The target is a four helix bundle protein from Chitinophagaceae, possibly one domain of a longer chain. Its sequence is: MFLKLNHQKLDVYDASQRLVFECYKLCKSLPPEERFGMISQVRRAALSIHLNISEGASRKSQTERKRYYEIARGSIVELDASLDVANSLNYIRKEDISDLGKAIIRCFQILSGLMR

The binder is a 126-residue nanobody that starts as: QVQLVESGGGLVQAGGSLRLSCAASGNIYEILRVGWYRQTPGSQRELVATIDDEDEDDAGNTNYVDSVKGRFTISGDNAKNTVYLQMSSLKPEDTAVYYCNLIVLDEEEKRVYRYWGQGTQVTVSS

Computed backbone of the complex, before any changes:
């Protein structure tokens, strides 16, 4: 297919839009005392993922796109680590965030492919 | 669908002030971030100021590019779905097209969307 790279950029963009939605939805169920702790960190990581994917998609240079995608992928790792802590503190259960988990995996896999 | 309309741009002498407004309309469920960006010809769009979706009175939720700190103030009126950029002590370097940006959570699409206005020109003469 002639649009393989452009298809992947659209797929990761869409997945990141869903990822941010699922993160903000999750934060509504976190305890209010986490407002300036975990809630703030999850929201910031989620927006970083989407905004860096958007910035990378707008770049003509493959080297510049890779830099932005690398930042986004790092923010996914940060988000995943935050969810591990949330689970350890019994704020969340894995079965309640399966759609978020799918979006995380999808974004990470596509970004890793776009960066090779 | 969200529409953004900027106003308040124009020509002003150095040291002067302007207040930009951005009115949002349409189906706005939840605003995650509002912001102002600016762009000069031949350059990439630059962040100027943002407010993240927290309580609107929390100054810790605002961010400014260093070159405008102390001179520009971003604020919002949630009841009117309007965001403002108060600009003072304007410099010729502030000359640019200013764009309003909104990041919105859409419950029906289960997606986050970004919206932009068409921009308003600010020209600061020496």
């Amino acid at each position: 297919m002639f649009l393989k790279l452009n298809h992947q950029k659209l797929d990761v963009y869409d997945a990141s839009q869903r990822l941010v939605f699922e993160c903000y939805k999750l934060c509504k169920s976190l305890p209010p005392e986490e407002r300036f702790g975990m809630i703030s960190q999850v929201r910031r990581a989620a927006l970083s993922i989407h905004l860096n994917i958007s910035e990378g998609a707008s770049r003509k240079s493959q080297t510049e796109r890779k830099r932005y995608y690398e930042i986004a992928r790092g923010s996914i790792v940060e988000l995943d680590a935050s969810l591990d802590v949330a689970n350890s503190l019994n704020y969340i259960r894995k079965e309640d965030i399966s759609d978020l988990g799918k979006a995380i995996i999808r974004c990470f896999q596509i970004l890793s492919g776009l960066m090779r | 669908q969200v529409q953004l309309v900027e106003s308040g741009g124009g020509l002003v002498q150095a040291g002067g002030s302007l207040r930009l407004s951005c009115a949002a309309s349409g189906n706005i469920y939840e605003i995650l971030r509002v912001g102002w960006y600016r762009q000069t010809p031949g350059s990439q769009r630059e962040l100027v100021a943002t407010i993240d979706d927290e309580d609107e009175d929390d100054a810790g939720n605002t961010n400014y590019v260093d070159s405008v700190k102390g001179r520009f103030t971003i604020s919002g009126d949630n009841a009117k779905n309007t965001v403002y950029l108060q600009m003072s002590s304007l410099k010729p370097e502030d000359t640019a097209v200013y764009y309003c940006n909104l990041i919105v959570l859409d419950e029906e699409e289960k997606r986050v969307y970004r919206y932009w206005g068409q921009g308003t020109q600010v020209t600061v003469s020496s």

Numbering runs sequentially along each chain. The target's site is mostly helical, with hydrophobic and aromatic residues (V20, F21, Y24, L47, L51) among polar and charged ones (D14, Q17, R18, K28, R35, S40, R43).

Read every effect on binding as a prediction, since structures and outcomes are computed rather than measured. Each candidate is compared with the parent sequence, the best design so far, and only improvements carry forward.

## Candidate 1

Q: Does K to D at position 110 compromise binding?

A: Yes, predicted binding is badly compromised. In the binder's CDR3 loop, lysine rests against target R18 and F21, while aspartate reaches only F21. Removing a positive charge beside R18 looks attractive, and the contacts don't fully explain the loss.

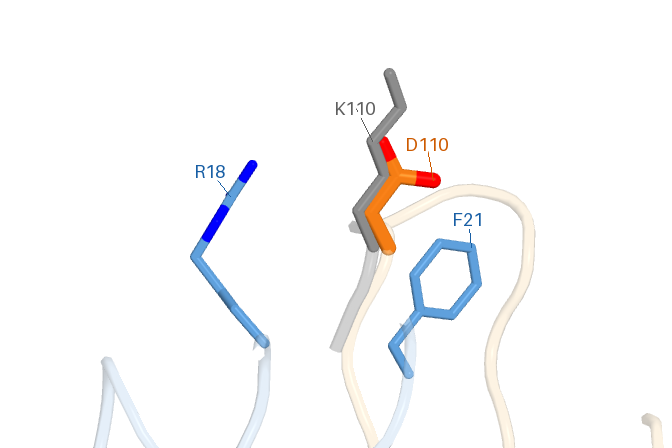
K to D at position 110, with the old side chain gray, the new orange, and target R18 and F21 blue. Only one of the repeated predictions is pictured each time, with dashes for its possible hydrogen bonds; some don't hold up in repeat predictions, and the text doesn't count them.

## Candidate 2

Q: Can L to Y at position 105, with R to A at positions 111 and 114, be regarded as beneficial?

A: No, the set is predicted to be very detrimental. The original CDR3 residues cover target F21, Y24, H50 and L51 and pair with D14. The candidate cannot be placed reliably, so its contacts are unknown.

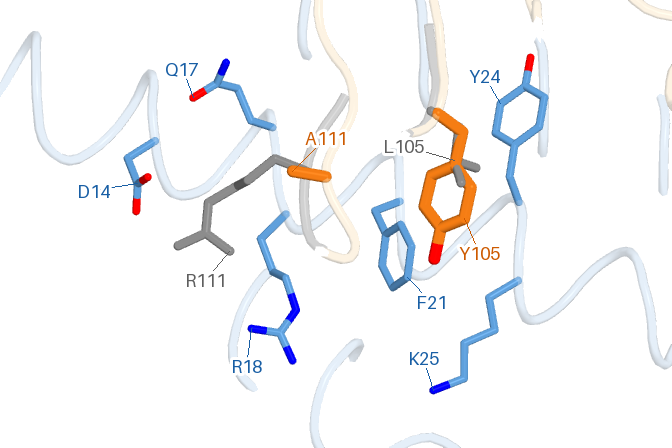
The changes at 105 and 111, overlaid on the earlier pose near target D14, F21 and Y24.

## Candidate 3

Q: With L to V at position 32, would the binder lose grip?

A: No, its modelled grip tightens, and the change is kept. In CDR1, valine retains leucine's contact with target Y24 and adds L47, which binder I103 releases. The smaller side chain may fit this hydrophobic patch better.

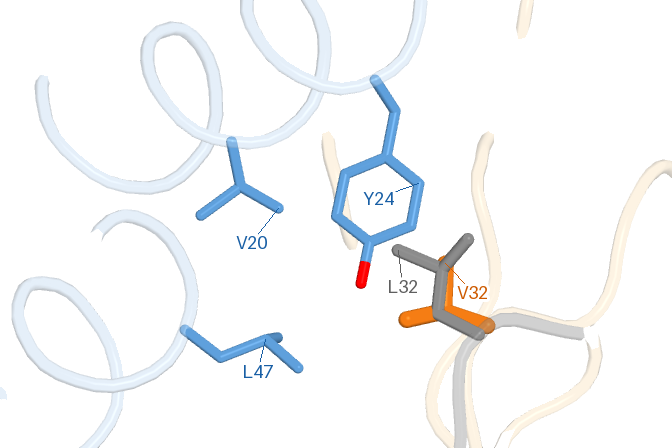
L to V at position 32, beside target V20, Y24 and L47.

## Candidate 4

Q: Were the binder to carry D to N at position 55, K to R at position 110 and R to S at position 114, how would it fare?

A: Far worse than the parent sequence, by prediction. Binder R110 gains a salt bridge to target E22, but position 55 loses its bridge to target R35 and position 114 its hydrogen bond to target S54. The pose also shifts, obscuring the cause.

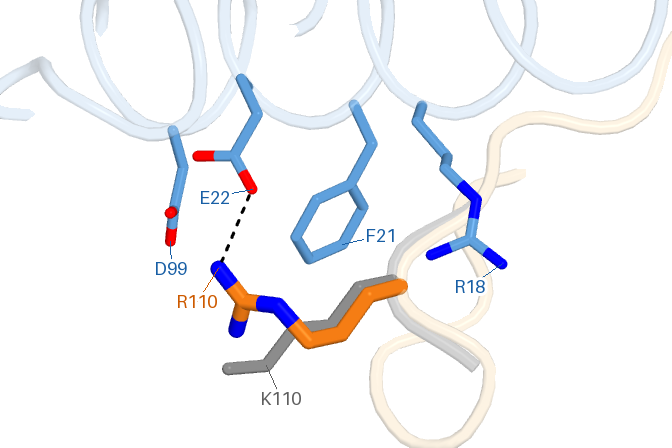
K to R at position 110, near target R18, F21 and E22.

## Candidate 5

Q: Suppose you might order D to H at position 55. Does it bind better or worse?

A: Neither; predicted binding is about the same. This CDR2 residue gives up its salt bridge to target R35, suggesting that pairing is dispensable here.

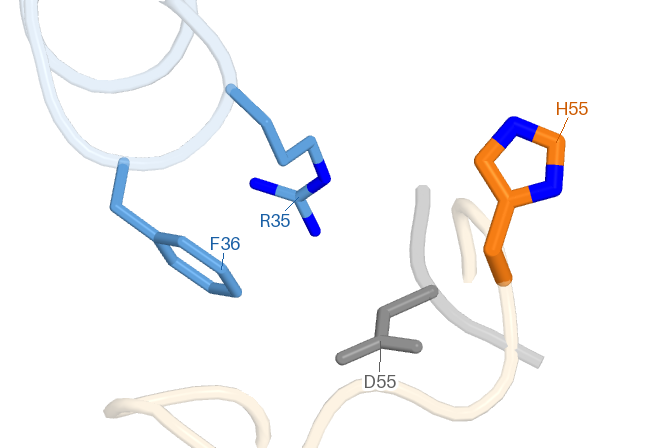
D to H at position 55, with target R35 and F36.

## Candidate 6

Q: Do R to Y at position 33, V to A at position 112 and R to S at position 114 compromise binding?

A: Yes, computed binding weakens. Binder Y33 settles against target L47, but A112 keeps the backbone bonds to target Q17 with less packing, and S114 lacks the hydrogen bond to target S54. The pose moves, and no change is isolated.

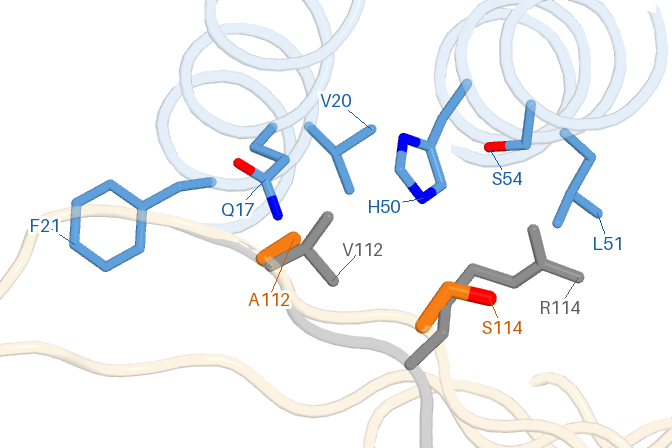
The changes at 112 and 114, near target Q17, V20, H50 and S54.

## Candidate 7

Q: Can E to I at position 54 be considered beneficial?

A: Yes, it is predicted to help, and it carries forward. Isoleucine surrenders a salt bridge to target R43 and only grazes it, but neighbouring binder D53 gains bonds to target R35 and S40. The benefit may therefore be indirect, with this acidic loop seating better.

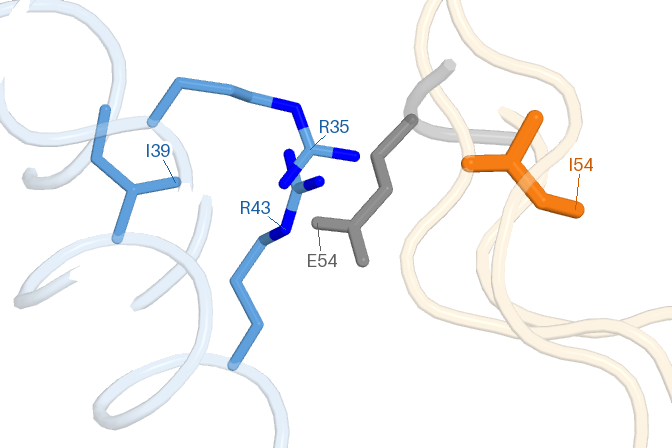
E to I at position 54, with target R35, I39 and R43.

## Candidate 8

Q: With D to S at position 106, R to F at position 111 and V to R at position 112, would the binder lose grip?

A: Yes, its predicted grip loosens sharply. In the parent sequence, R111 pairs with target D14 and V112 nestles against target Q17, V20 and H50. Arginine may be too bulky at 112, but there is no dependable pose to check.

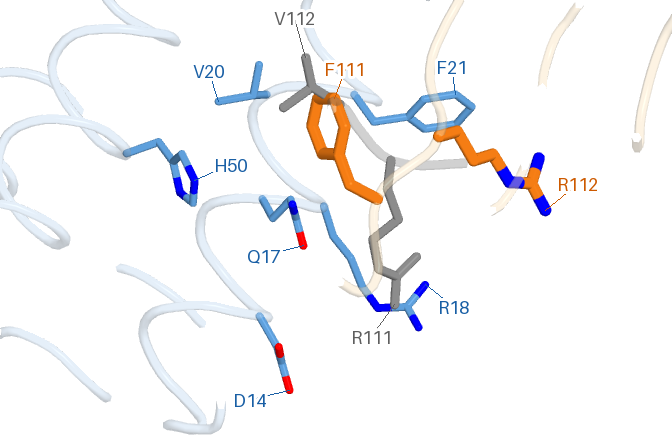
The changes at 111 and 112, with target D14, Q17, V20 and H50.

## Candidate 9

Q: Were the binder to carry V to H at position 32, how would it fare?

A: It is expected to fare far worse. Histidine hydrogen-bonds to target Y24 but loses L47, while binder D53 lets go of target S40. A larger, polar ring seems poorly suited to this patch.

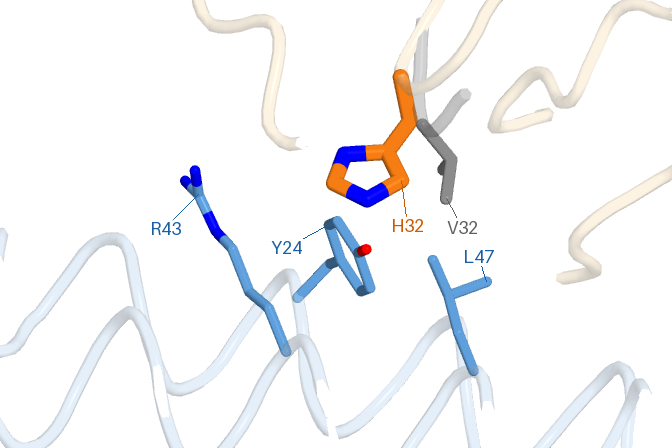
V to H at position 32, beside target Y24, R43 and L47.

## Candidate 10

Q: Consider ordering Y to F at position 29, E to L at position 30 and R to I at position 114. Is binding better or worse?

A: Worse; predicted binding drops steeply. Binder I114 lies against target H50 and L51, but L30 cannot keep glutamate's salt bridge to target K28. That loss is plausible as a cause, though untested alone.

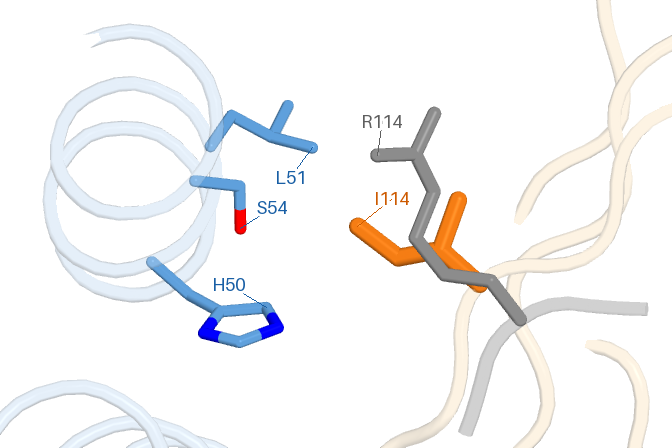
R to I at position 114, with target H50, L51 and S54.

## Candidate 11

Q: Tell me if E to D at position 30, I to V at position 54 and Y to F at position 113 compromise binding.

A: Yes, modelled binding suffers. Binder D30 still pairs with target K28, and F113 still skims target Q17. However, V54 makes no lasting contact and binder D53 loses target S40, so even conservative changes may unsettle CDR2.

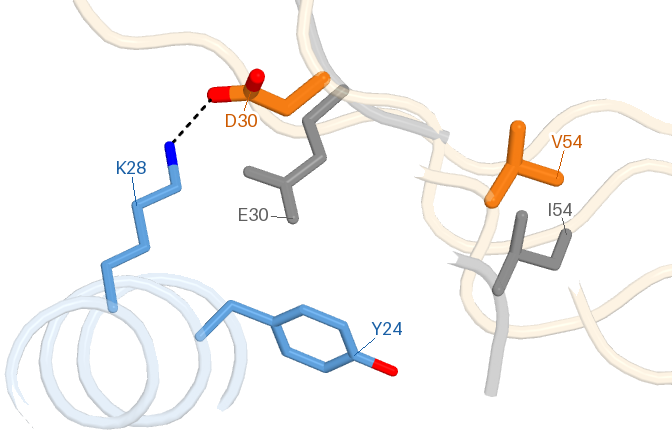
The changes at 30 and 54, with target Y24 and K28.

## Candidate 12

Q: Can D to E at position 52, D to Y at position 58 and R to T at position 114 be regarded as beneficial?

A: Yes, the prediction improves, and all three are kept. The longer E52 reaches target L47, and binder R33 meets target L51, which position 114 vacates. This packing may outweigh position 58 losing target R35 and F36, but the credit cannot be divided.

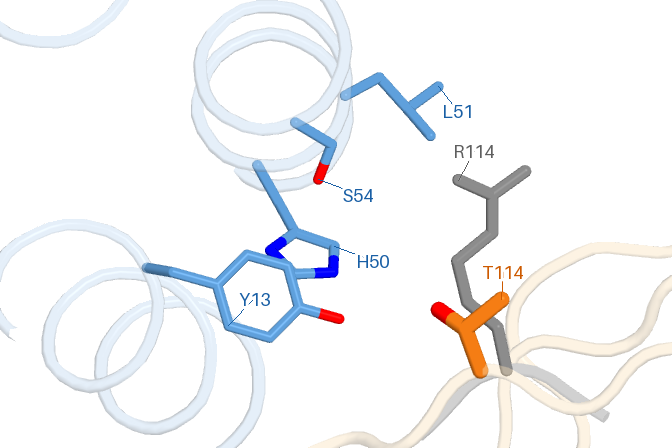
R to T at position 114, near target Y13, H50 and L51.

## Candidate 13

Q: With L to Y at position 105, R to I at position 111 and Y to N at position 113, would the binder lose grip?

A: No, its computed grip stays about the same. Y105 extends to target K25 and K28, I111 forfeits the bridge to target D14, and N113 remains peripheral. Gains and losses may cancel.

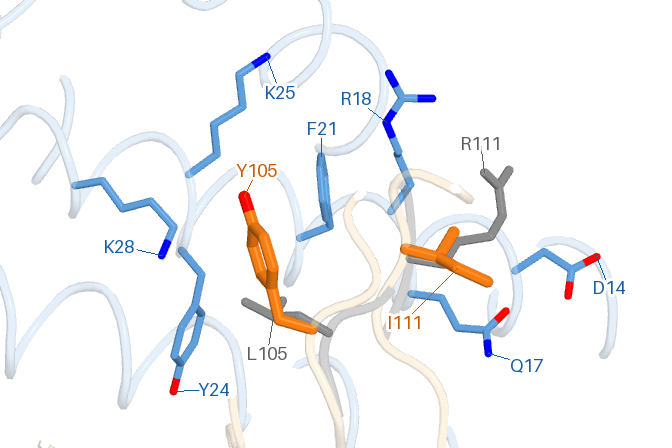
The changes at 105 and 111, with target D14, F21, K25 and K28.

## Candidate 14

Q: Were the binder to carry D to N at position 106, how would it fare?

A: It is predicted to be on par with the parent sequence. Either residue only brushes target F21, so the charge here seems unimportant.

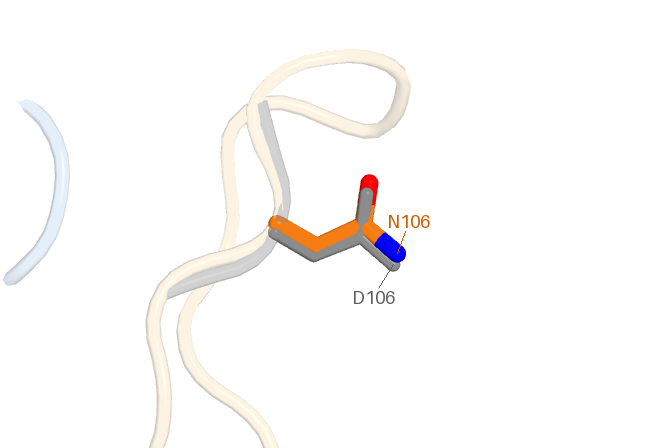
D to N at position 106, with no target residue near enough to draw.

## Candidate 15

Q: You are weighing D to R at position 53. Does it bind better or worse?

A: Far worse, according to the prediction. Aspartate forms salt bridges with target R35 and R43 and a hydrogen bond with S40, whereas arginine scarcely reaches R43. The target's arginines probably repel the new positive charge.

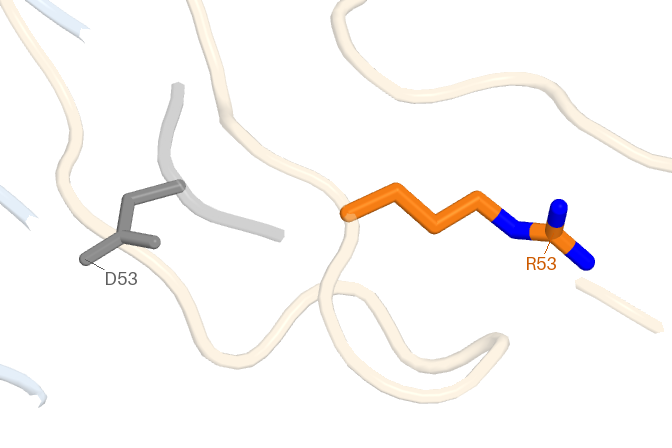
D to R at position 53, with the old binder overlaid on the new pose and no target residue near enough to draw.

## Candidate 16

Q: Do I to V at position 54, D to P at position 55 and Y to L at position 113 compromise binding?

A: Yes, predicted binding falls greatly. Position 54 loses its backbone bond to target R43, position 55 its bridge to target R35, and binder D53 its hold on target S40. L113 remains marginal. Proline may distort CDR2, though it is not tested alone.

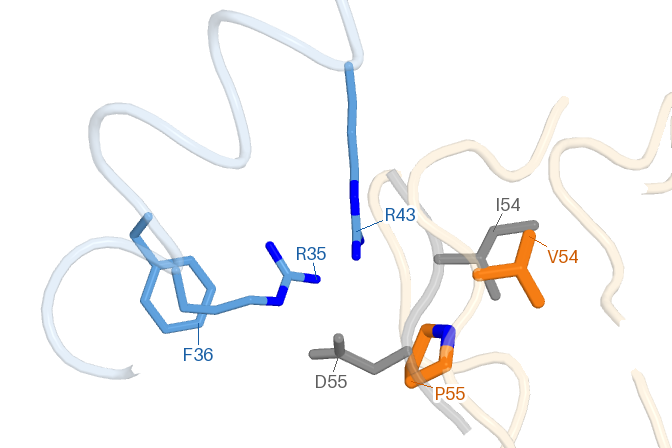
The changes at 54 and 55, near target R35, F36 and R43.

## Candidate 17

Q: Can I to W at position 54 be called beneficial?

A: No, it is predicted to be inconsequential. Both residues hydrogen-bond to target R43 through the backbone, which may explain why the bulkier side chain is tolerated.

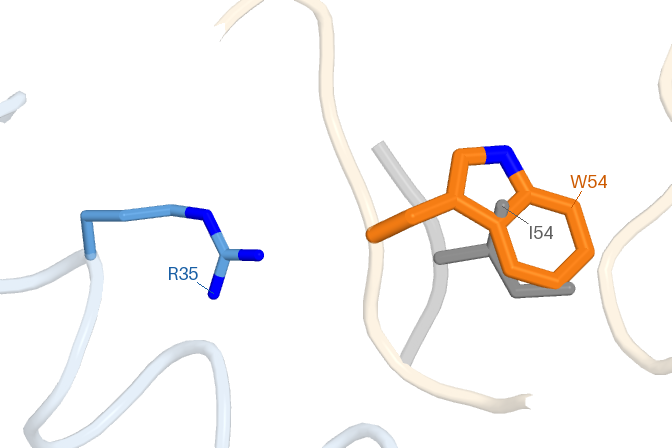
I to W at position 54, beside target R35.

## Candidate 18

Q: With Y to Q at position 113, would the binder lose grip?

A: No, its expected grip is about the same. Both residues make only glancing contact with target Q17, so the ring appears unnecessary.

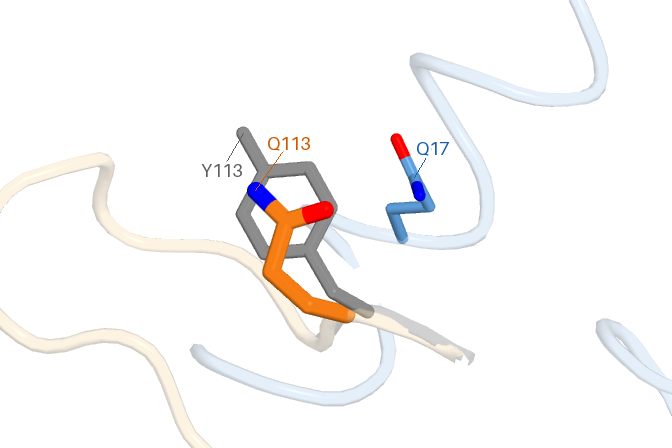
Y to Q at position 113, beside target Q17.

## The resulting design

The best design is candidate 12, which carries V32, E52, I54, Y58 and T114 and is predicted to bind far better than the start: QVQLVESGGGLVQAGGSLRLSCAASGNIYEIVRVGWYRQTPGSQRELVATIEDIDEDYAGNTNYVDSVKGRFTISGDNAKNTVYLQMSSLKPEDTAVYYCNLIVLDEEEKRVYTYWGQGTQVTVSS

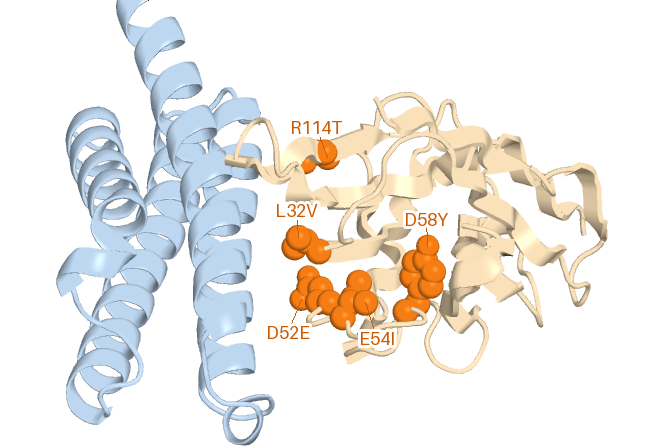
The final complex, with the target pale blue, the binder pale orange and the changed side chains as orange spheres.

## What this target wants

The predictions favor an acidic residue at binder position 53, facing target R35, R43 and S40, and a small hydrophobic one at 32, against target Y24 and L47. At binder position 54, isoleucine is preferred to glutamate, and tryptophan does about as well. E30 pairing with target K28 and E52 lying on target L47 also appear useful, though that evidence comes from combined changes.

In CDR3, the predictions favor keeping K110 against target F21 and, less certainly, V112 against target Q17 and V20, with a hydrophobic or aromatic residue at 105 over target F21 and Y24. Binder positions 55, 106 and 113 tolerate the single changes tried. The changes to avoid are charge reversal at 53 or 110, histidine at 32, and combinations that pull binder D53 away from its partners.